# Shaping a nanobody against a Com family regulator

The target was a Com family DNA-binding transcriptional regulator.

Target sequence: MQPIIINYKVRGIDIICRHCGNFESPTSAFLARFRLEGTGEHSAVLRCLSCQTSACIKRSALDTLTHARAG

Starting nanobody, numbered sequentially along the chain: QVQLVESGGGLVQAGDSLRLSCAASGRTSSDDRDGWFRQALGKEREFVAVISYSGSITYYTDSVKGRFTISRDNAKNTVYLQMNSLKPEDTAVYYCARHVLTYDRVTGRPRVNMYWGQGTQVTVSS

Folding the sequences together gives this model.
């Protein structure tokens, strides 16, 4: 059973930790309640900042998020 | 600081309804995320339902969808769990929890602190 669920929306995603109930509905790549820690070609690792549970997710799940421009 | 106190548990028969309340003390923020969890004897605690501050975003574990409804009354700083069509497998201690987002003053990095209530027993007999 996947401990972190991704729900897709028209704009952005919902990220839910099934272990502790922490969740975030980001529209940009800057996450406040989760940390993106590792990426492979097709996968990434998310860590829940509330309970520290980590999960491997599909990297494509993050494709709809926008990135702030770095100066 | 946040303190959470659950109430509304009890002994009921299968098919009955119960409404749990979680009264919070302390400040409330639009960043607050609240939820209900349960722990049956001999099992790990499991997520039941979560709600955003506005109430517009909710999520439920599959086994309770359509039967349980999470809601909140921000004027009373209280979160509710309406439990309908109760089954013996819903028997557990129910806990409320609040996830509080803060930022480290020095590093600026986000932190999420979790606060738990003491729990309220729900027992569903056949």
């Amino acid at each position: 059973m996947q401990p972190i669920i991704i729900n897709y929306k028209v704009r952005g995603i919902d990220i839910i930790c099934r272990h502790c109930g922490n969740f975030e509905s980001p529209t940009s790549a800057f996450l406040a309640r989760f940390r993106l820690e590792g990426t492979g070609e097709h996968s990434a690792v998310l860590r829940c900042l509330s309970c520290q549970t980590s999960a491997c997710i599909k990297r494509s799940a993050l494709d709809t998020l926008t990135h702030a421009r770095a100066g | 600081q946040v303190q959470l106190v659950e109430s509304g548990g009890g002994l009921v028969q299968a098919g009955d309804s119960l409404r749990l309340s979680c009264a919070a003390s302390g400040r409330t923020s639009s960043d607050d995320r609240d939820g209900w969890f349960r722990q049956a004897l001999g099992k790990e605690r499991e997520f039941v339902a979560v709600i955003s501050y506005s109430g517009s975003i909710t999520y439920y574990t599959d086994s309770v969808k359509g039967r349980f409804t999470i809601s909140r009354d921000n004027a009373k700083n209280t979160v509710y769990l309406q439990m309908n069509s109760l089954k013996p497998e819903d028997t557990a201690v129910y806990y409320c929890a609040r996830h509080v987002l803060t930022y480290d003053r020095v590093t600026g990095r986000p932190r999420v602190n979790m606060y738990w209530g003491q729990g309220t027993q729900v027992t569903v007999s056949s």

Every structure and binding outcome below was predicted by computation, not measured.

## Candidate 1

The first mutation was binder Arg33 to Ser in CDR1. The arginine had rested against target Phe23 and Arg33, bringing two positive charges close together. Predicted binding was about the same, so the starting design remained the incumbent, the best design so far. Serine kept only the Phe23 contact, and relief from repulsion may have offset contacts lost here and elsewhere.

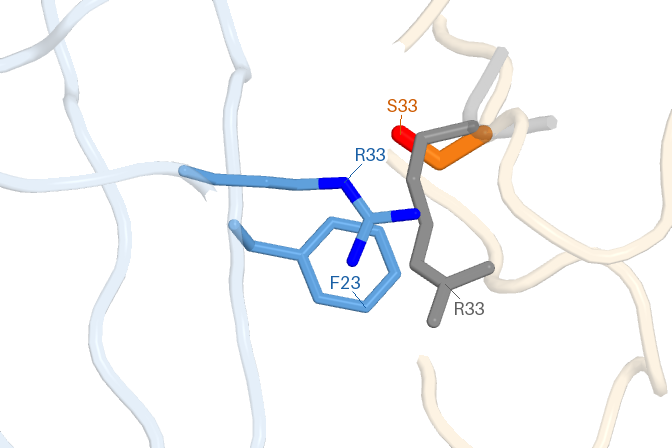
Binder Arg33 to Ser, with the old side chain gray, the new one orange, and target Phe23 and Arg33 blue. In every panel, a dashed line is a polar contact in that particular model; the description keeps to bonds found in a majority of the models.

## Candidate 2

Binder Asp31 to Lys in CDR1 came with Ser52 to Asn in CDR2. Asp31 had made a backbone hydrogen bond to target Arg33, and Ser52 had touched target Phe23. The pair was predicted to strengthen binding and became the incumbent. Both interactions persisted, so the contacts did not explain the gain, and neither mutation could be credited alone.

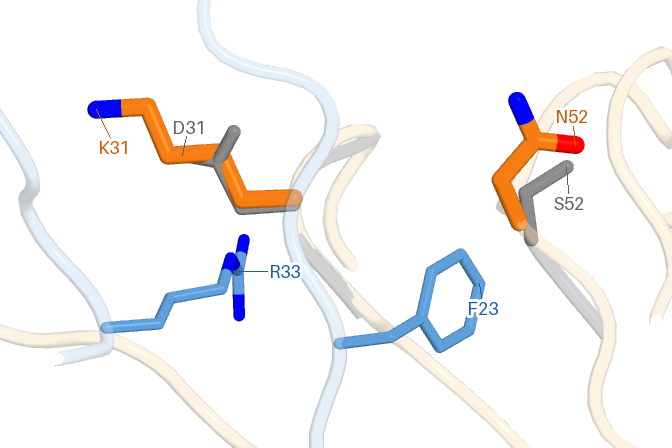
Binder Asp31 to Lys and Ser52 to Asn, with target Phe23 and Arg33.

## Candidate 3

In CDR3, binder Met114 to Leu replaced a side chain lying against target Cys20. This was predicted to strengthen binding and was carried forward. Leucine only grazed target Cys20, Ser50 and Cys51, but binder framework residues Phe37 and Phe47 gained contacts with target His19 and Arg18, respectively. The shorter hydrophobic residue may have let that target loop settle against the framework.

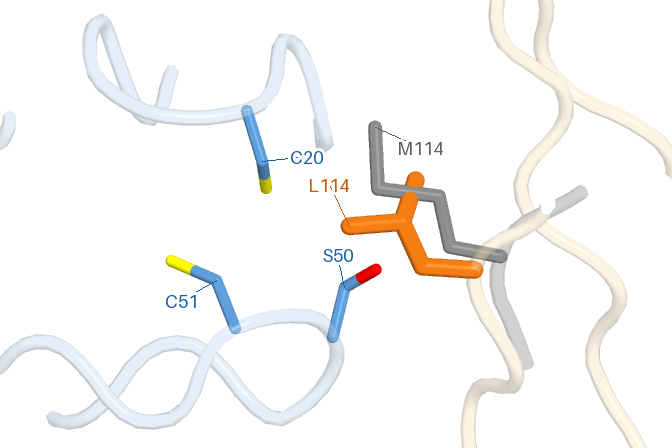
Binder Met114 to Leu, with target Cys20, Ser50 and Cys51.

## Candidate 4

This candidate combined binder Tyr59 to Trp in CDR2 with Leu114 to Tyr. Tyr59 had contacted target Ile5 and Ile16, while Leu114 had skimmed target Cys20, Ser50 and Cys51. Binding was predicted to weaken, and the incumbent stayed. Trp59 met target Asn7, Asp14 and Ile16, hydrogen bonding to Asp14, and Tyr114 leaned on target Ser50 and Cys51. Either larger ring may have fitted poorly despite the added contacts.

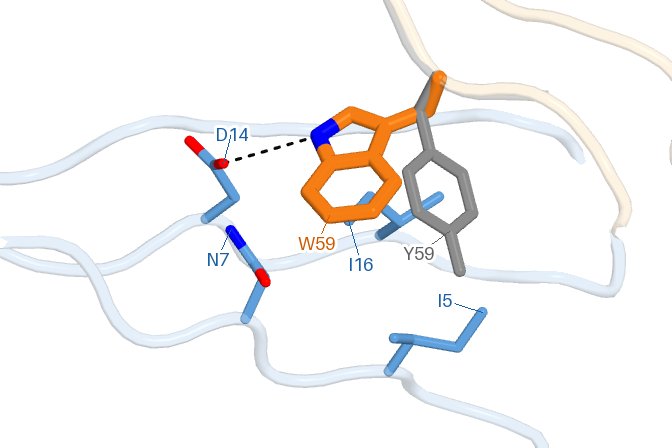
Binder Tyr59 to Trp, with target Ile5, Asn7, Asp14 and Ile16.

## Candidate 5

Binder Ile51 to Lys altered a CDR2 residue that only brushed target Phe23. It was predicted to weaken binding and was dropped. Lysine made the same marginal contact, so the cost may have arisen within the nanobody, where isoleucine could have supported the loop.

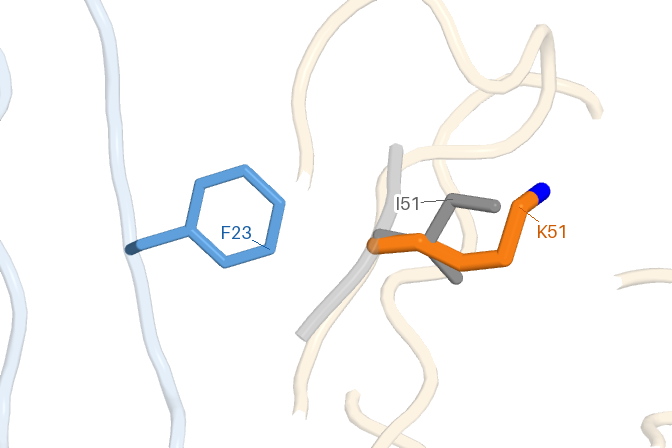
Binder Ile51 to Lys, with target Phe23.

## Candidate 6

Binder Arg33 to Gln, beside target Phe23 and Arg33, accompanied Leu114 to Met, near target Cys20. Together they were predicted to weaken binding greatly and were discarded. Gln33 hydrogen bonded to target Arg33 and the Phe23 backbone, and methionine again lay against Cys20. However, binder Phe37 lost target His19, and binder His99 lost its hydrogen bond to target Ser50. Undoing candidate 3 probably contributed, though glutamine's share was unknown.

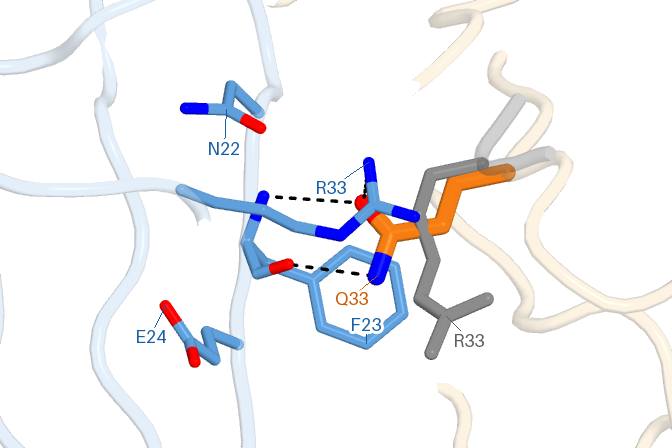
Binder Arg33 to Gln, with target Asn22, Phe23, Glu24 and Arg33.

## Candidate 7

The binder's CDR2 received Val50 to Ile and Ile51 to Leu. Val50 had sat against target Gly21 and Phe23, with Ile51 at the fringe of Phe23. Predicted binding hardly moved, and the incumbent stood. Ile50 additionally reached target Ile16, while Leu51 stayed peripheral. Both mutations preserved branched hydrophobic chemistry, which may explain their tolerance.

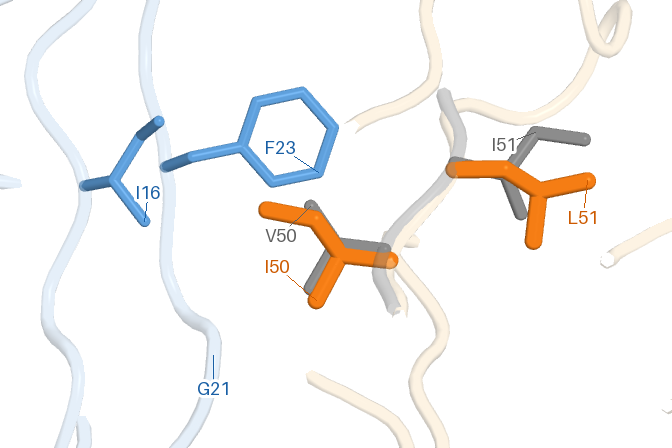
Binder Val50 to Ile and Ile51 to Leu, with target Ile16, Gly21 and Phe23.

## Candidate 8

Binder Arg33 to Tyr was paired with Val50 to Ile. Both old residues had touched target Phe23, with the arginine also meeting target Arg33 and the valine target Gly21. A large weakening of binding was predicted, and neither was kept.

Tyr33 retained only Phe23, and Ile50 scarcely reached Gly21. Binder Leu114 gained target Cys20, but binder Phe37, Asn52 and His99 lost their respective links to target His19, Phe23 and Ser50. Since Ile50 had been tolerated in candidate 7, the tyrosine or the combination probably shifted the binder.

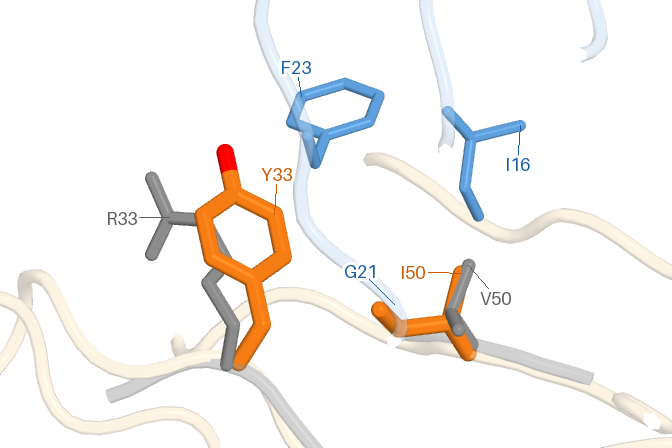
Binder Arg33 to Tyr and Val50 to Ile, with target Ile16, Gly21 and Phe23, and the old binder overlaid on the new pose.

## Candidate 9

Binder Leu114 to Asp changed the residue lightly touching target Cys20, Ser50 and Cys51. The mutation was predicted to weaken binding, so leucine stayed. Aspartate only grazed Ser50, although binder Trp116 gained contact with Cys20. A charged group was probably harder to accommodate here than a hydrophobic one.

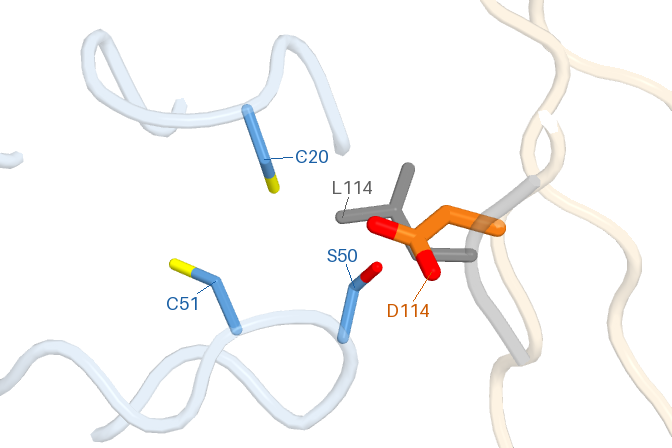
Binder Leu114 to Asp, with target Cys20, Ser50 and Cys51.

## Candidate 10

Binder Pro110 to Tyr replaced a CDR3 residue resting on target Ala32. Predicted binding was essentially unchanged, and proline was retained. Tyrosine reached target Phe30 as well as Ala32, and binder Trp116 met target Cys20. The site apparently had room for a ring but did not reward it.

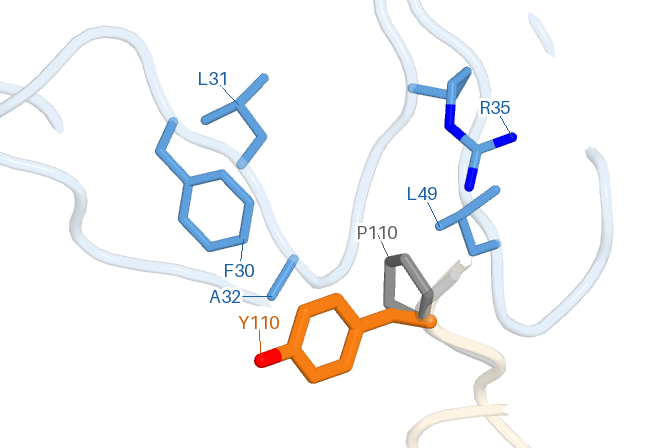
Binder Pro110 to Tyr, with target Phe30, Leu31, Ala32, Arg35 and Leu49.

## Candidate 11

Binder Lys31 to Glu reversed the charge of a residue joined to target Arg33 by a backbone hydrogen bond. The prediction showed no clear change in binding, so Lys31 remained. Glutamate kept that bond and added a salt bridge to the same arginine, while binder Trp116 touched target Cys20. The cost of taking water away from the charges may have cancelled their attraction.

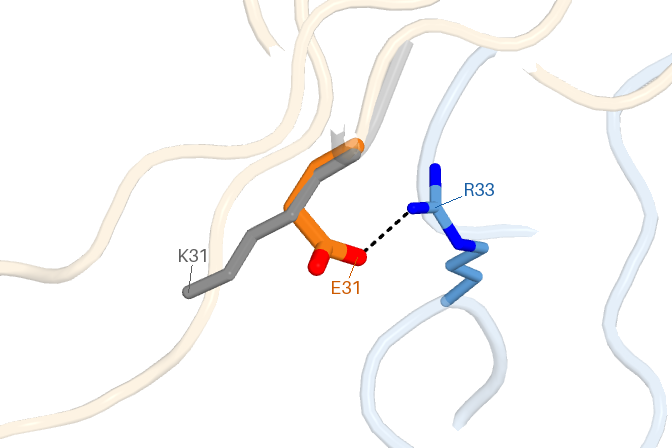
Binder Lys31 to Glu, with target Arg33.

## Candidate 12

Binder Arg33 to Lys came with Tyr103 to Arg in CDR3. The original arginine had contacted target Phe23 and Arg33, and Tyr103 had brushed target Ala32. Binding was predicted to hold steady, leaving the incumbent in place. Lys33 kept both contacts and added a hydrogen bond to the Phe23 backbone, while Arg103 found no lasting partner. One change was conservative and the other peripheral, which probably limited their effect.

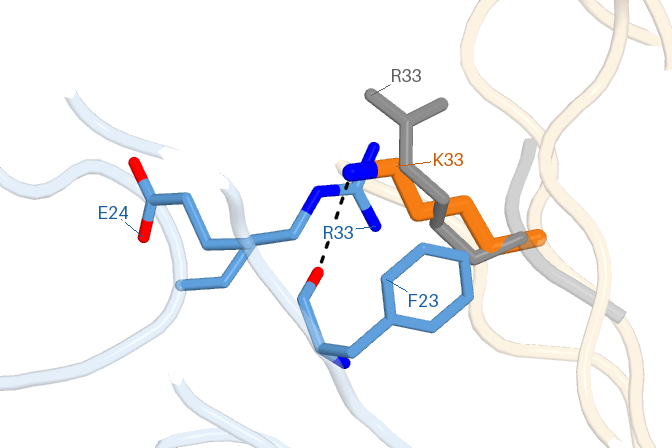
Binder Arg33 to Lys, with target Phe23, Glu24 and Arg33.

## Candidate 13

Binder Val50 to Ser altered the side chain facing target Gly21 and Phe23. It was predicted to weaken binding and was set aside. Serine still touched both, but the framework contacts rearranged: binder Phe37 lost target His19 and Gly21, and binder Phe47 traded target Arg18 for Gly21. Valine's hydrophobic bulk may have helped position this patch.

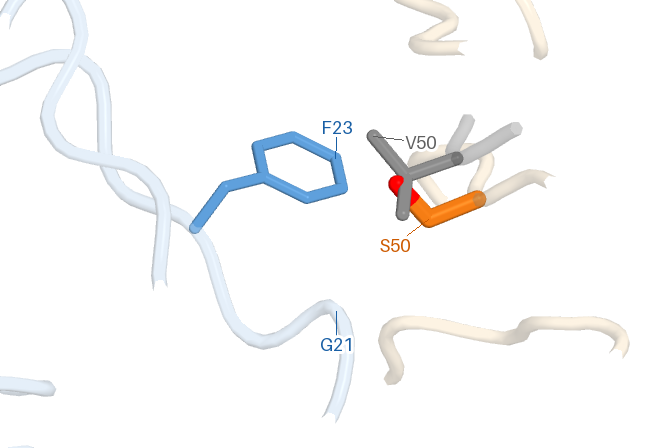
Binder Val50 to Ser, with target Gly21 and Phe23.

## Candidate 14

Binder Asn52 to Trp, against target Phe23, was combined with Leu114 to Asn, at the edge of target Cys20, Ser50 and Cys51. Binding was predicted to weaken sharply, and the incumbent stayed. The complex could not be modelled reliably, so no contacts were available to explain the loss.

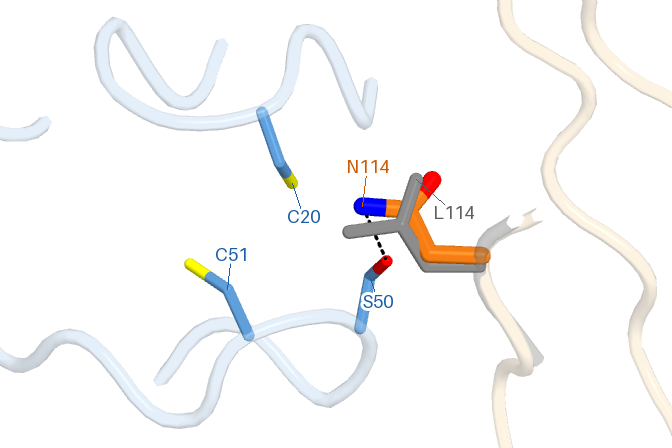
Binder Leu114 to Asn, with target Cys20, Ser50 and Cys51.

## Candidate 15

Binder Arg33 to Phe and Leu114 to Gln replaced, respectively, the residue against target Phe23 and Arg33 and the one skimming target Cys20, Ser50 and Cys51. The pair was predicted to weaken binding greatly and was dropped. The binder's placement was too uncertain to interpret. An aromatic residue at 33, a polar one at 114, or both could have been responsible.

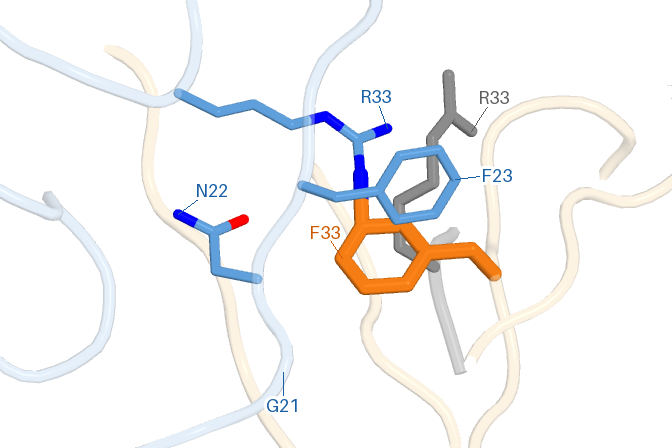
Binder Arg33 to Phe, with target Gly21, Asn22, Phe23 and Arg33.

## Candidate 16

Binder Val50 to Met lengthened the side chain touching target Gly21 and Phe23. This single mutation was predicted to weaken binding severely, so valine remained. Methionine had the same partners, leaving the loss unexplained by contacts. Alongside the serine and isoleucine results, it suggested a need for a compact, branched hydrophobic residue.

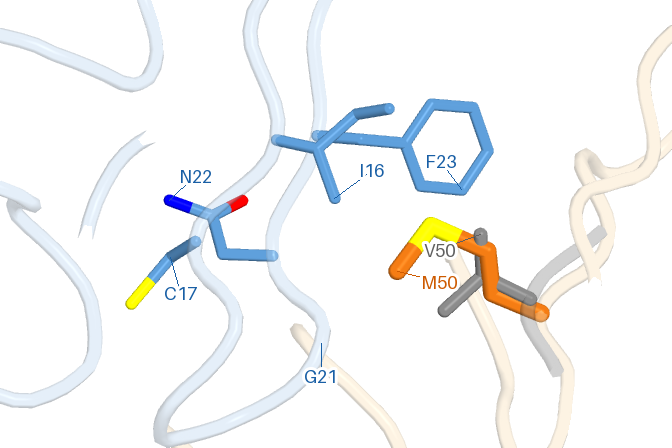
Binder Val50 to Met, with target Ile16, Cys17, Gly21, Asn22 and Phe23.

## Candidate 17

Binder Arg33 to Lys, beside target Phe23 and Arg33, was tried with Pro110 to Thr, on target Ala32. Predicted binding stayed about level, and neither was adopted. Both kept their partners and added hydrogen bonds to the target backbone, Lys33 at Phe23 and Thr110 at Ala32. These may simply have replaced bonds to water.

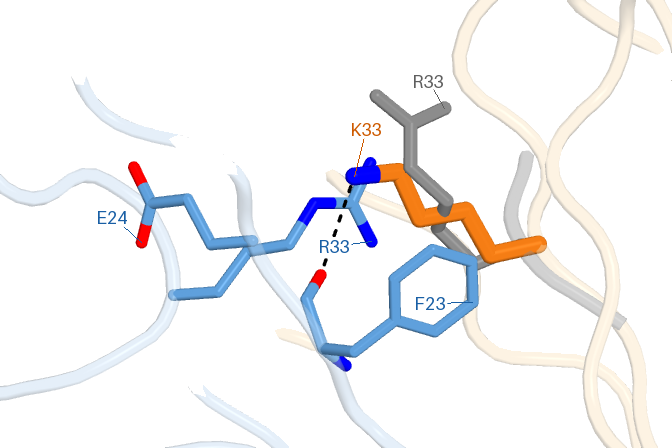
Binder Arg33 to Lys, with target Phe23, Glu24 and Arg33.

## Candidate 18

In CDR3, binder Val112 to Leu enlarged a residue lying among target Arg33, Leu49 and Ser50. Binding was predicted to weaken, and valine was kept. Leucine touched the same residues, but binder Leu101 lost target Ala32. The extra length may have nudged that part of CDR3 away.

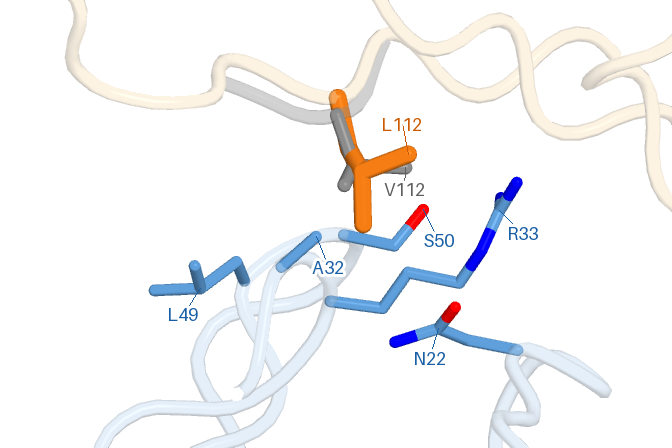
Binder Val112 to Leu, with target Asn22, Ala32, Arg33, Leu49 and Ser50.

## Candidate 19

Binder Ile57 to Ser in CDR2 accompanied His99 to Asp in CDR3. Ile57 had rested on target Phe23. His99 had lain along target Cys20, Gly21 and Asn22, hydrogen bonding to the Cys20 and Asn22 backbones and to target Ser50. The pair was predicted to weaken binding greatly and was discarded.

Ser57 hardly reached Phe23, and Asp99 lost the Gly21 contact and the Cys20 hydrogen bond, although binder Leu114 gained contact with Cys20. Either mutation could have caused the decline.

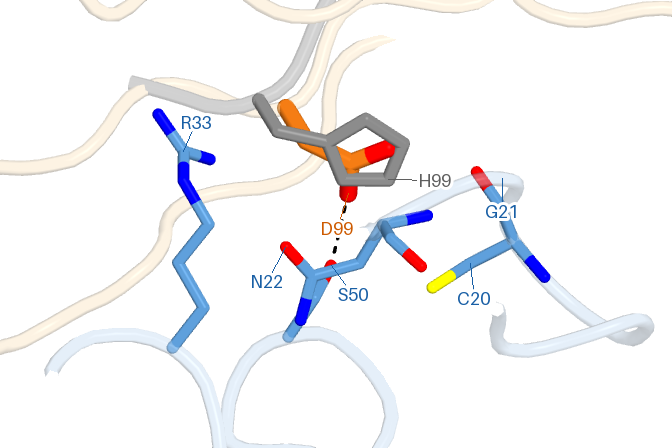
Binder His99 to Asp, with target Cys20, Gly21, Asn22, Arg33 and Ser50.

## What the predictions favored

Candidate 3 was the best design overall. It carried Asp31 to Lys, Ser52 to Asn and Met114 to Leu, which together were predicted to strengthen binding greatly over the start, with a confidently modelled interface.

Final sequence: QVQLVESGGGLVQAGDSLRLSCAASGRTSSKDRDGWFRQALGKEREFVAVINYSGSITYYTDSVKGRFTISRDNAKNTVYLQMNSLKPEDTAVYYCARHVLTYDRVTGRPRVNLYWGQGTQVTVSS

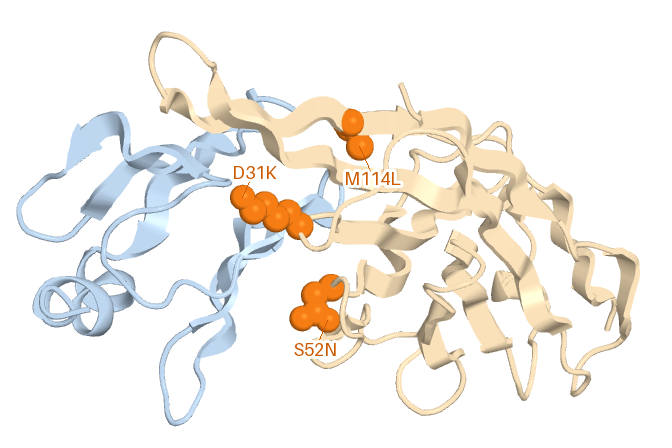
The final complex, with the target pale blue, the binder pale orange and the mutated side chains as orange spheres.

In the modelled interface, binder Arg33, Val50, Asn52 and Ile57 surrounded target Phe23, while binder Tyr59 covered target Ile5 and Ile16. The binder's aromatic Phe37 and Phe47 and hydrogen-bonding His99 held the target stretch from Arg18 to Asn22. Its hydrophobic Leu101, Pro110 and Val112 met the patch formed by target Ala32, Arg33, Leu49 and Ser50.

The predictions favored hydrophobic side chains of particular shapes on the binder: valine or possibly isoleucine at 50, isoleucine or leucine at 51, valine at 112 and leucine at 114. Lys31 and Asn52 were favored as a pair, and Ile57 and His99, tested only together, were best retained. Position 31 accepted either charge, 33 accepted arginine, lysine or serine, and 110 accepted proline, tyrosine or threonine.

The predictions argued against serine or methionine at 50, lysine at 51, leucine at 112 and aspartate at 114. Aromatic residues or glutamine at 33, tryptophan at 52 or 59, and tyrosine or amides at 114 were suspect, but appeared only in paired mutations. Added hydrogen bonds or a salt bridge did not suffice to strengthen predicted binding, which appeared to depend more on hydrophobic fit.